The binder covers a largely helical patch on a carboxymuconolactone decarboxylase-like domain-containing protein. Exposed hydrophobic side chains lie there among histidines and glutamates, beside a short loop.

Target sequence: MRPKSLNRPSIRSEHMARTPTVTRDRIPEKYREAFDHEVAISKNAMENGPGSVMINSPEMRKRANHLVFYFREESELPQNIQEMVMIMTARAKDCQYIWFAHAARARKEGISDAFVDALRDKKPLPKLQGAEQIVVDYATELFGTNRVSDATFKTAIDHFGALLLTELTTMMGYYSMLALNVNAFEVDVPTGGEAPLLV

Starting nanobody (VHH): DVQLVESGGGLVQPGGSLRLSCAASESITDRKVLAWYRQGPGEQRELVAVIFGRDSTNYADSVKGRFTISRDNAKNMVYLLMSNLRPEDTAVYYCNRIYSEPWGQGTQVTVSS

Here is the predicted structure of the unmutated complex.
């Protein structure tokens, strides 16, 4: 019987993830081309963030990154809207990593400090204007009830149209997927900068 | 779509140097992630260097320390400076945005005595 891990010095003490850092020799040969591709792209592909988990499955990670690069390089969703989606997803999934990565960026993109602070602290959200408030209403309903009311959907579709509302909704799902990986594998969250979510 | 055209390949002796150029058909921005790939005889295409943002770079282990990627957004150019070339570096070299499917014609680099 192996001793309980709580009584041993942990290999995880600095890293804090549940699985070892991925190395090339642990990747099956048929996936090494995808692994090498993804490692060559990212400075820290194996060391932090959801990518450090997803690299366990290099082909899957490669395809997931292809999608996120569409949002990064081509999507016409405004950057403030993208950041709103990311921080609303972080709140909904209690994901400290996504919050750390995006809360300060959301402030920089013009989302009010009062809103970001209230979202972090689980306080009543102040009213926003225009497209930002549309996203808050849409995401609050969808994350909270798994549905969107007729009125909220009509307001969102009238403003964004089918193309951008589909992209926005897909981005909520994408960052929820990232949150599940980070949360389940307990990937370390860098320190400093933005204050963490109240959980 | 941005078209990317490679040039500057040629025959070079082992230990030599060569600079490849990649001309973009329209303005590239710091948000575009650009890369050099190569495909040797009978091999799959592999990423060798990537640049994102102004000067953030990474390299395949096989070329690290010998190859340097750079970009000049004002000239719509991406470069690959290759030094200490080896016969194993013989390949067609391609420039592309990462994850982009359309490939240019590439430029042949041959390292041979």
């Amino acid at each position: 019987m192996r001793p309980k891990s709580l009584n041993r010095p942990s290999i995880r003490s600095e890293h804090m993830a549940r699985t070892p850092t991925v190395t090339r020799d642990r990747i099956p040969e048929k996936y090494r081309e995808a692994f090498d591709h993804e490692v060559a792209i990212s400075k820290n592909a194996m060391e932090n963030g959801p990518g450090s988990v997803m690299i366990n499955s290099p082909e899957m990670r490669k395809r997931a990154n292809h999608l996120v690069f569409y949002f990064r390089e081509e999507s016409e969703l405004p950057q403030n809207i993208q950041e709103m989606v990311m921080i609303m997803t972080a709140r909904a999934k209690d994901c400290q990593y996504i919050w750390f990565a995006h809360a300060a960026r959301a402030r920089k993109e013009g989302i009010s400090d009062a809103f970001v602070d209230a979202l972090r602290d689980k306080k009543p959200l102040p009213k926003l204007q225009g497209a930002e408030q549309i996203v808050v209403d849409y995401a609050t309903e969808l994350f909270g009830t798994n549905r969107v009311s007729d009125a909220t959907f009509k307001t969102a579709i009238d403003h964004f149209g089918a193309l951008l509302l589909t992209e926005l909704t897909t981005m909520m799902g994408y960052y929820s997927m990232l949150a599940l990986n980070v949360n389940a594998f307990e990937v370390d969250v860098p320190t400093g900068g933005e204050a963490p979510l109240l959980v | 779509d941005v078209q990317l055209v490679e040039s500057g390949g040629g025959l070079v002796q082992p230990g030599g140097s060569l600079r490849l150029s990649c001309a973009a058909s329209e303005s590239i921005t710091d948000r575009k992630v650009l890369a050099w790939y190569r495909q040797g005889p009978g091999e799959q295409r592999e990423l060798v260097a990537v640049i994102f943002g102004r000067d953030s770079t990474n390299y395949a282990d096989s070329v690290k320390g010998r190859f340097t990627i750079s970009r000049d957004n004002a000239k719509n150019m991406v470069y690959l400076l290759m030094s200490n070339l080896r016969p194993e570096d013989t390949a067609v070299y391609y420039c592309n945005r990462i994850y982009s499917e359309p490939w240019g014609q590439g430029t042949q680099v041959t390292v041979s005595s």

Numbering is sequential along each chain rather than following an antibody scheme. Every structure and outcome here is computed, with no assay behind it.

Each variant mutates the nanobody and is compared with the reference, the best design so far, which is initially the starting sequence.

## Variant 1

Problem: What does F52I/T57R/Y99S do?

Solution: Predicted affinity decreases sharply, and the complex cannot be modelled reliably. In the reference, CDR3's Y99 lies against target H37, I41, K62, N65, H66 and F69 and hydrogen-bonds to E38. Serine probably cannot fill that space, though the CDR2 mutations may contribute.

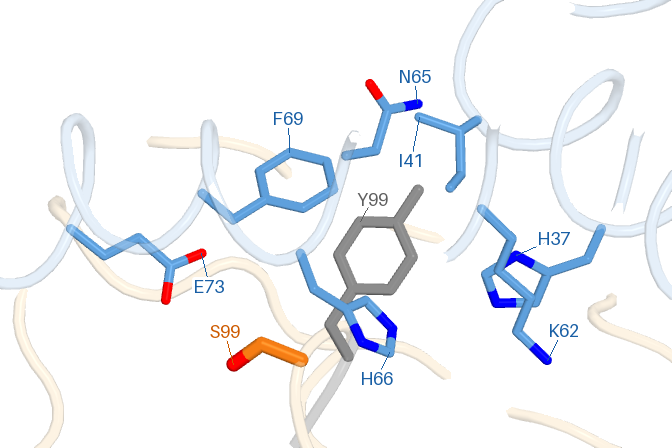
Y99S near target H37, H66 and F69, with the old side chain gray, the new orange and target residues blue. These views use one predicted model apiece and draw its polar contacts as dashes; some don't hold up in repeat predictions, and the text doesn't count them.

## Variant 2

Problem: How does K32M/R97P fare?

Solution: A much weaker binder is expected. In CDR1, M32 gains a backbone hydrogen bond to target E73, but V33 loses its own. Proline removes CDR3's salt bridges to target E73 and E74, plausibly the greater cost.

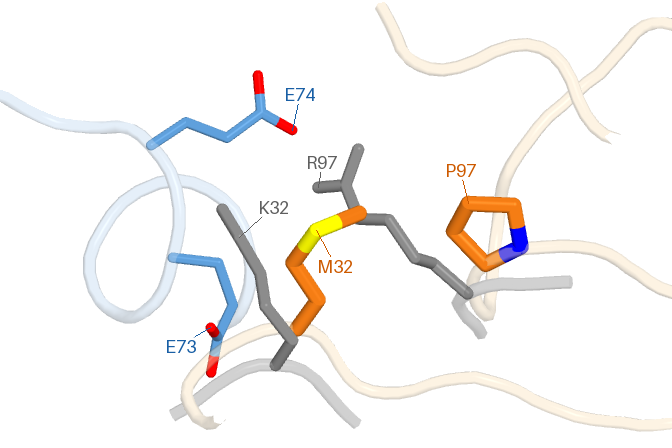
R97P and K32M beside target E73 and E74.

## Variant 3

Problem: What follows from Y59I/Y99L?

Solution: Predicted affinity decreases greatly. L99 retains much of tyrosine's packing but loses target I41 and the hydrogen bond to E38, suggesting that hydrophobicity alone is insufficient. In CDR2, I59 also gives up a faint contact with target A40.

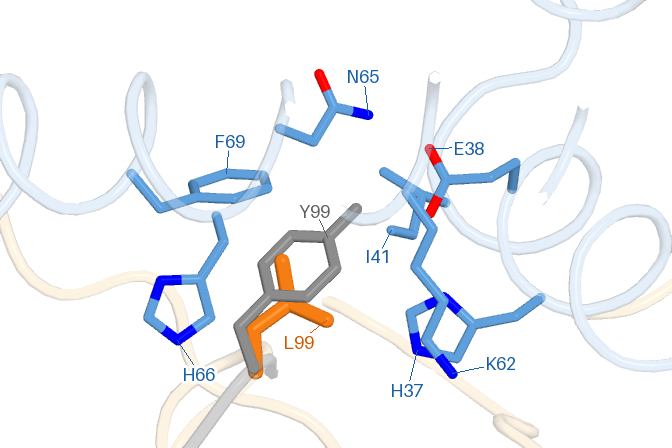
Y99L among target H37, E38, I41 and F69.

## Variant 4

Problem: What happens with Y59W/I98H?

Solution: We expect a far weaker binder, with no dependable pose. Binder I98 rested against target I41 and F69, a nonpolar surface that may suit histidine poorly. The bulkier W59 could also matter.

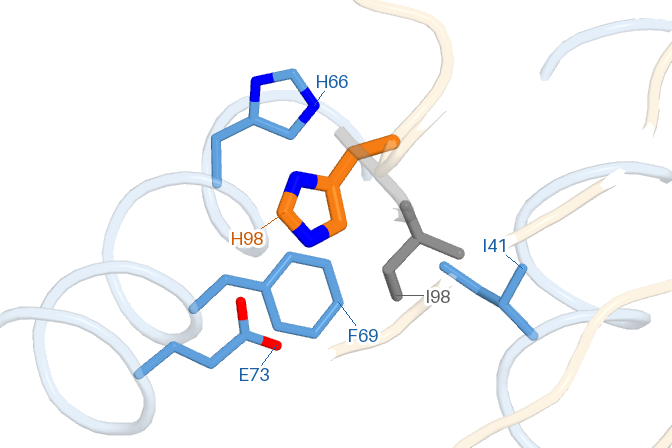
I98H near target I41 and F69.

## Variant 5

Problem: What about N58D/Y99D?

Solution: Predicted affinity decreases steeply, and the binder's placement is uncertain. Its N58 hydrogen-bonded to the backbone of target A40, and Y99 to E38. Aspartate ordinarily cannot donate such bonds, and at 99 it would bring negative charge toward a glutamate.

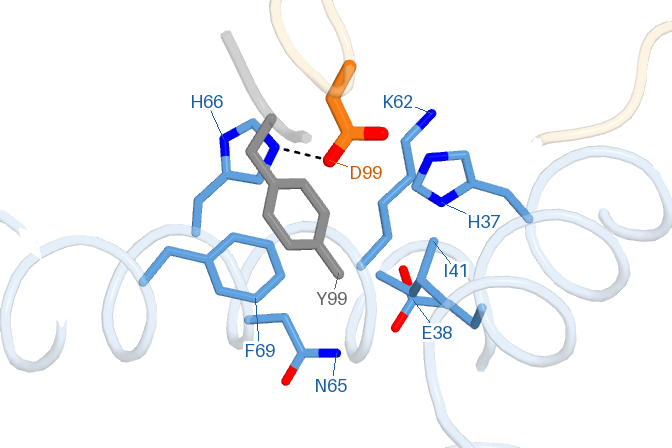
Y99D near target E38, K62 and H66.

## Variant 6

Problem: Where does K32F/I98L lead?

Solution: Predicted affinity increases, making this the reference. F32 lies against target E73, which lysine only grazed, while L98 preserves the contacts with I41 and F69. Binder R31 and V33 gain contacts with target R72. Closer CDR1 packing may explain the gain, but neither mutation is tested alone.

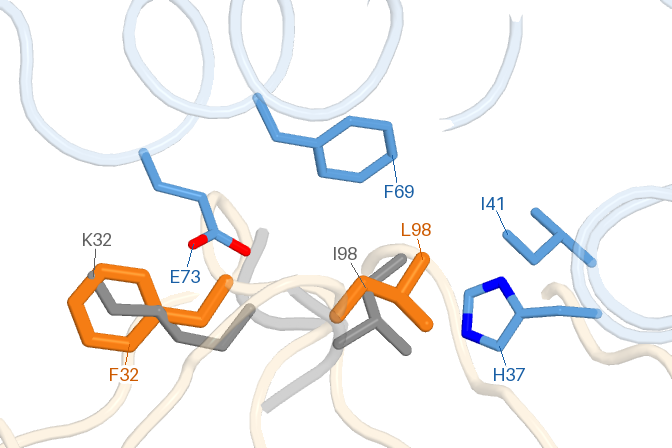
I98L and K32F with target I41, F69 and E73.

## Variant 7

Problem: What does R31K/V33T/G53P do?

Solution: This is expected to be a stronger binder and becomes the reference. T33 keeps valine's contact with target F69 and backbone bond to E73, adding a side-chain hydrogen bond to E73. P53, in CDR2, only brushes that glutamate.

There are losses too: K31 gives up arginine's bonds to the backbone of target F71, R72 and S75, and binder R97 loses its bridge to E73. Threonine's hydroxyl may compensate, though its effect is not isolated.

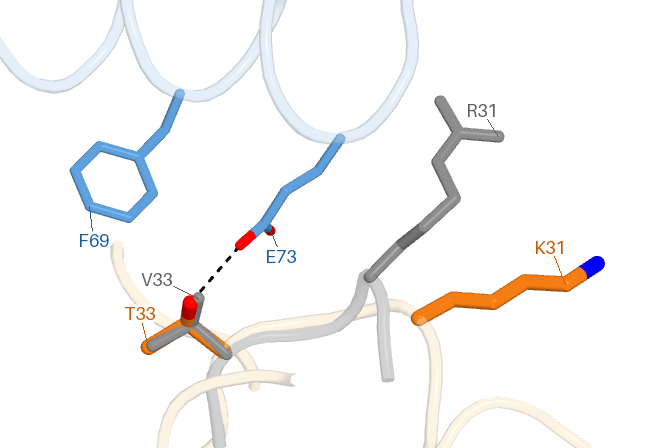
R31K and V33T near target F69 and E73, with the old binder laid onto the new pose.

## Variant 8

Problem: How does Y59K/L98F/Y99M compare?

Solution: Predicted affinity decreases heavily, and no trustworthy pose emerges. Methionine lacks the ring and hydroxyl that engaged target H37, E38 and H66, while F98 may crowd I41 and F69. K59's share is unknown.

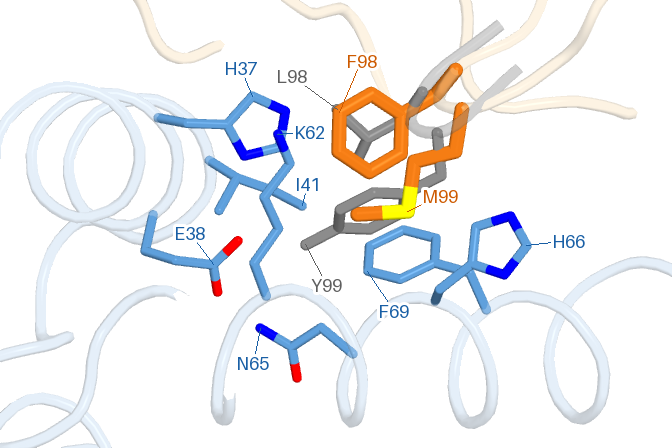
Y99M and L98F near target E38, I41, H66 and F69.

## Variant 9

Problem: What comes of F32Y/T33Y/N58I?

Solution: The expected result is a much weaker binder. Y32 loses touch with the target, and Y33 trades hydrogen bonds to E73 for one to E74, while binder R97 loses its bridge there. I58 contacts target I41 and F69 but cannot make asparagine's bonds to the A40 and I41 backbone. The new contacts apparently do not repay these losses.

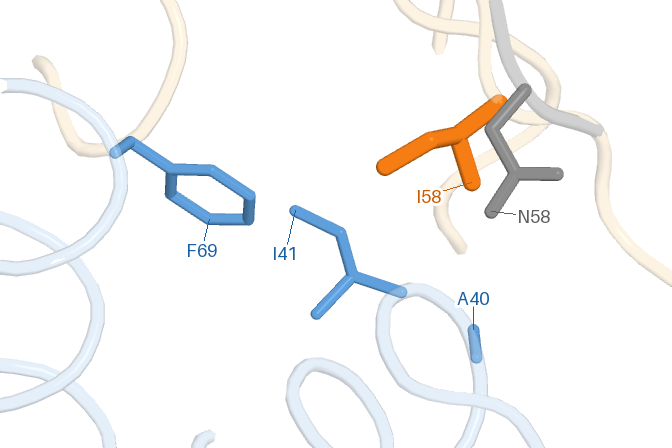
N58I near target A40, I41 and F69, with the old binder laid onto the new pose.

## Variant 10

Problem: What is the effect of T33Y/Y99H?

Solution: Predicted affinity decreases markedly, leaving the pose unresolved. H99 remains aromatic but may be too short to reach target E38, and Y33 may be too large for threonine's place beside F69 and E73.

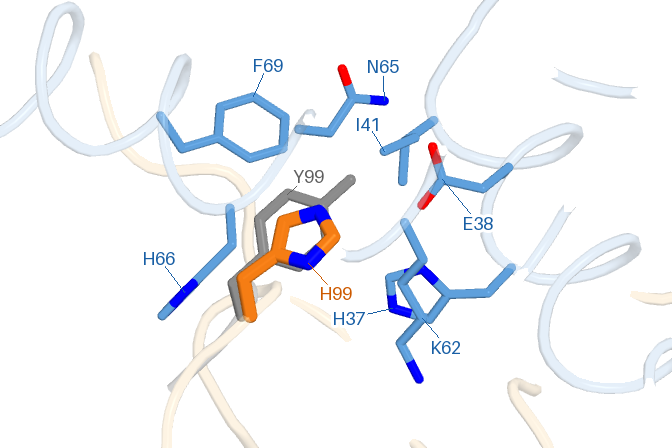
Y99H near target H37, E38 and H66.

## Variant 11

Problem: What happens with K31R/L98F/Y99R?

Solution: A far weaker binder is expected, again without a reliable pose. R31 worked in earlier references, so suspicion falls on CDR3. F98 adds bulk by target I41 and F69, and R99 would replace a flat ring with positive charge near K62.

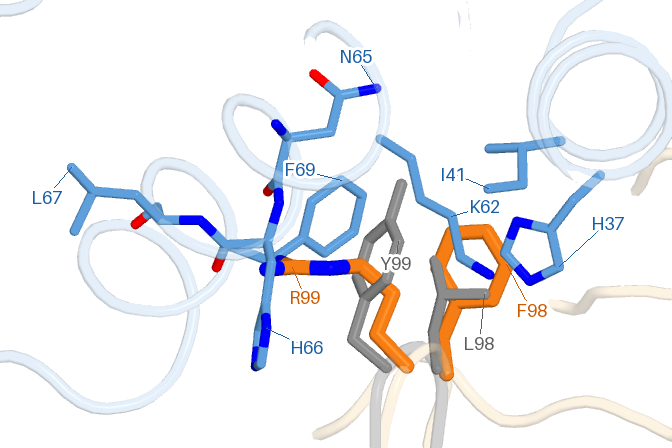
Y99R and L98F near target I41, K62 and F69, with the variant laid onto the earlier design's pose.

## Variant 12

Problem: How does K31R/T33V/L98I, which restores starting residues, fare?

Solution: Predicted affinity decreases substantially. R31 regains its bonds to the target backbone, R97 bridges to E73 again, and I98 contacts the same residues as leucine. However, V33 lacks the hydroxyl bond to E73, and binder F52 and N58 lose packing against target F69 and I41, respectively. These losses may outweigh the restored bonds.

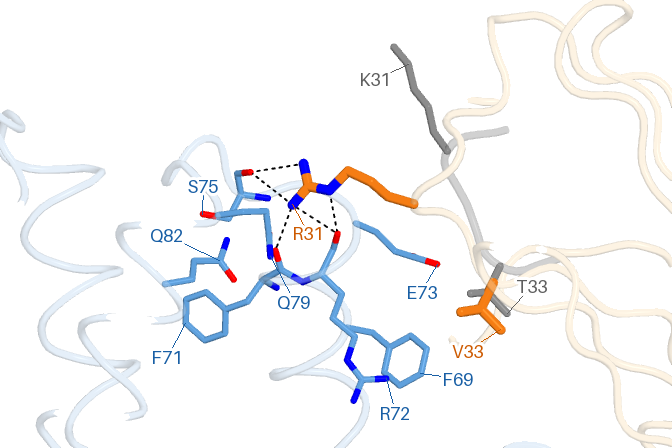
K31R and T33V with target F69, F71, R72, E73 and S75.

## Variant 13

Problem: What about K31N/T33I/R97N?

Solution: We expect a much weaker binder, and its position is unclear. I33 has no hydroxyl for target E73, and N97 no charge for E74, so both glutamates probably lose partners. K31 had little contact to lose.

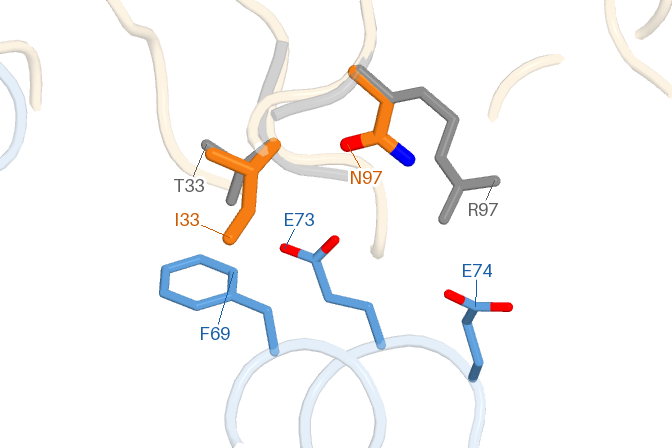
T33I and R97N near target F69, E73 and E74, with the variant laid onto the earlier design's pose.

## Variant 14

Problem: What follows from F32S/V50N?

Solution: There is a large decrease in predicted affinity. S32 only skims target E73, and CDR2's N50 loses valine's light contact with A40 and I41. The effects seem to spread: binder R97 loses its bridge to E74, and Y99 its backbone bond to H66.

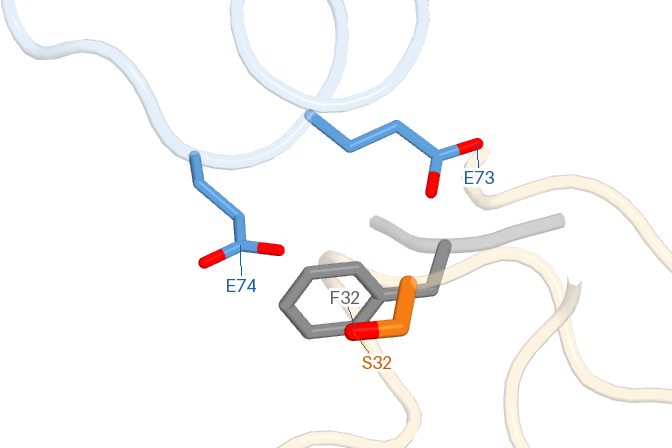
F32S beside target E73 and E74.

## Variant 15

Problem: What does F32Y/V50I/R97H do?

Solution: It is expected to be a far weaker binder. I50 meets target I41 more fully, and Y32 contacts E74 instead of E73. H97, shorter than arginine and mostly neutral, makes no salt bridge to E74, a likely cost.

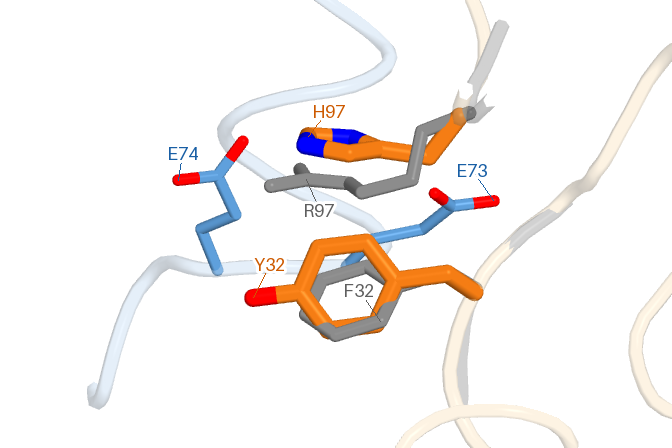
F32Y and R97H beside target E73 and E74.

## Variant 16

Problem: Where does F32L/L98M/Y99N lead?

Solution: Predicted affinity decreases sharply. M98 maintains contact with target I41 and F69, but L32 hardly reaches E73. N99 merely brushes H37, K62 and H66 and loses the bond to E38. Removing both aromatic rings probably leaves too little surface in contact.

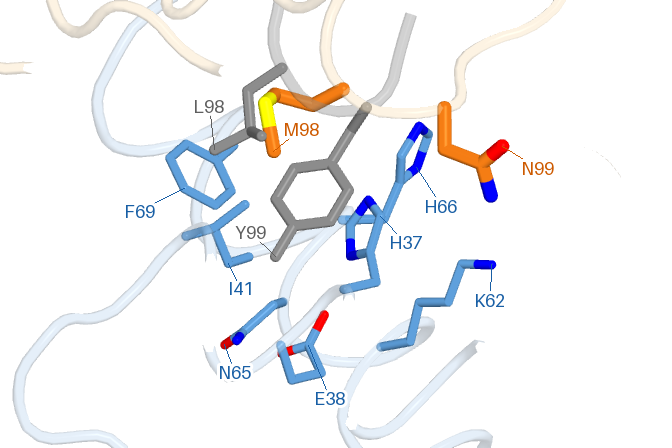
Y99N and L98M near target H37, I41, H66 and F69.

## Variant 17

Problem: What is the effect of R54G/Y59F/S100G?

Solution: Predicted affinity increases, and this becomes the reference. Positions 54 in CDR2 and 100 in CDR3 make no lasting target contact before or after, and F59 grazes A40 as tyrosine did. Direct contacts therefore do not explain the gain. Binder F32 now also reaches target E74 and Y99 hydrogen-bonds to N65, perhaps because the glycines let the loops settle differently.

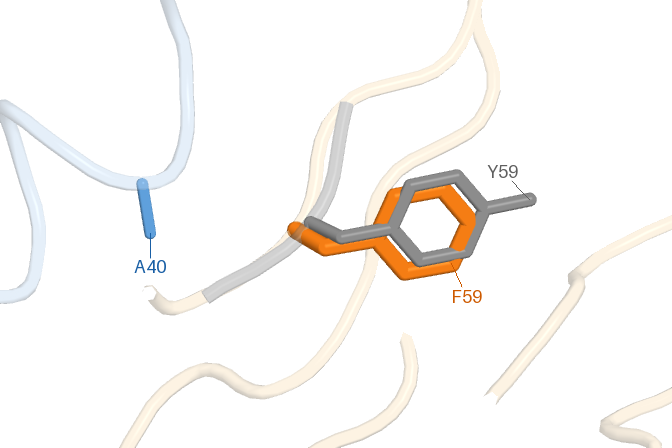
Y59F beside target A40.

## Variant 18

Problem: How does F32D/T33V/F59Y compare?

Solution: A much weaker binder is expected. D32 replaces a ring lying against target E73 and E74 with a negative charge close to E73, probably causing repulsion. V33 loses the hydroxyl bond to E73, while Y59 still just brushes A40. Binder F52, N58 and Y99 also lose contacts.

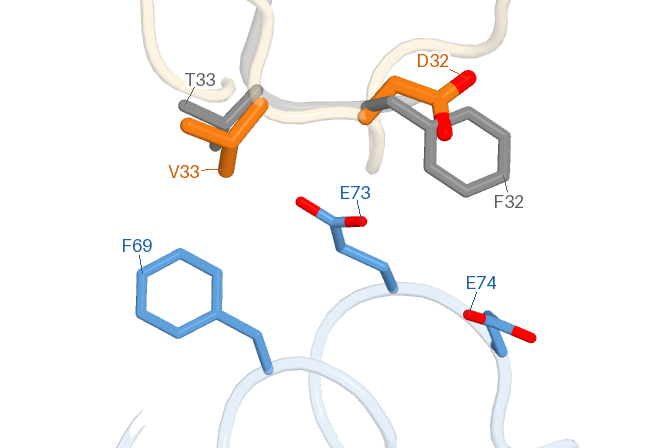
T33V and F32D near target F69, E73 and E74.

## What this target wants

Variant 17 is the best design overall, carrying R31K/K32F/V33T/G53P/R54G/Y59F/I98L/S100G. It is expected to be a much stronger binder than the start, and its interface is modelled with confidence.

Final nanobody: DVQLVESGGGLVQPGGSLRLSCAASESITDKFTLAWYRQGPGEQRELVAVIFPGDSTNFADSVKGRFTISRDNAKNMVYLLMSNLRPEDTAVYYCNRLYGEPWGQGTQVTVSS

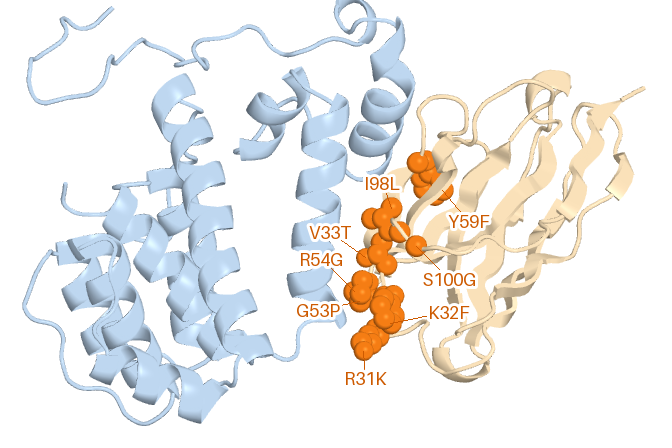
The whole final complex, with the target pale blue, the binder pale orange and side chains that differ from the start as orange spheres.

The predictions favor nonpolar cover for target I41 and F69, supplied by binder V50, F52 and L98. They favor tyrosine at 99, whose ring lies against target H37, I41, H66 and F69 while it hydrogen-bonds to E38 and N65. Binder N58 bonds to the backbone of target V39 and A40. The framework, never mutated here, extends the interface through Y37 and L47 at target H37 and Q44 at E33.

At target E73 and E74, the favored combination is phenylalanine at binder position 32, a small hydroxyl-bearing threonine at 33 and a positively charged arginine at 97.

The predictions argue against replacing Y99 or R97, placing rings at 33 or 98, removing N58's amide, or bringing acidic side chains near the target's glutamates. Because mutations always come in groups, these preferences are inferred from recurring patterns and contacts.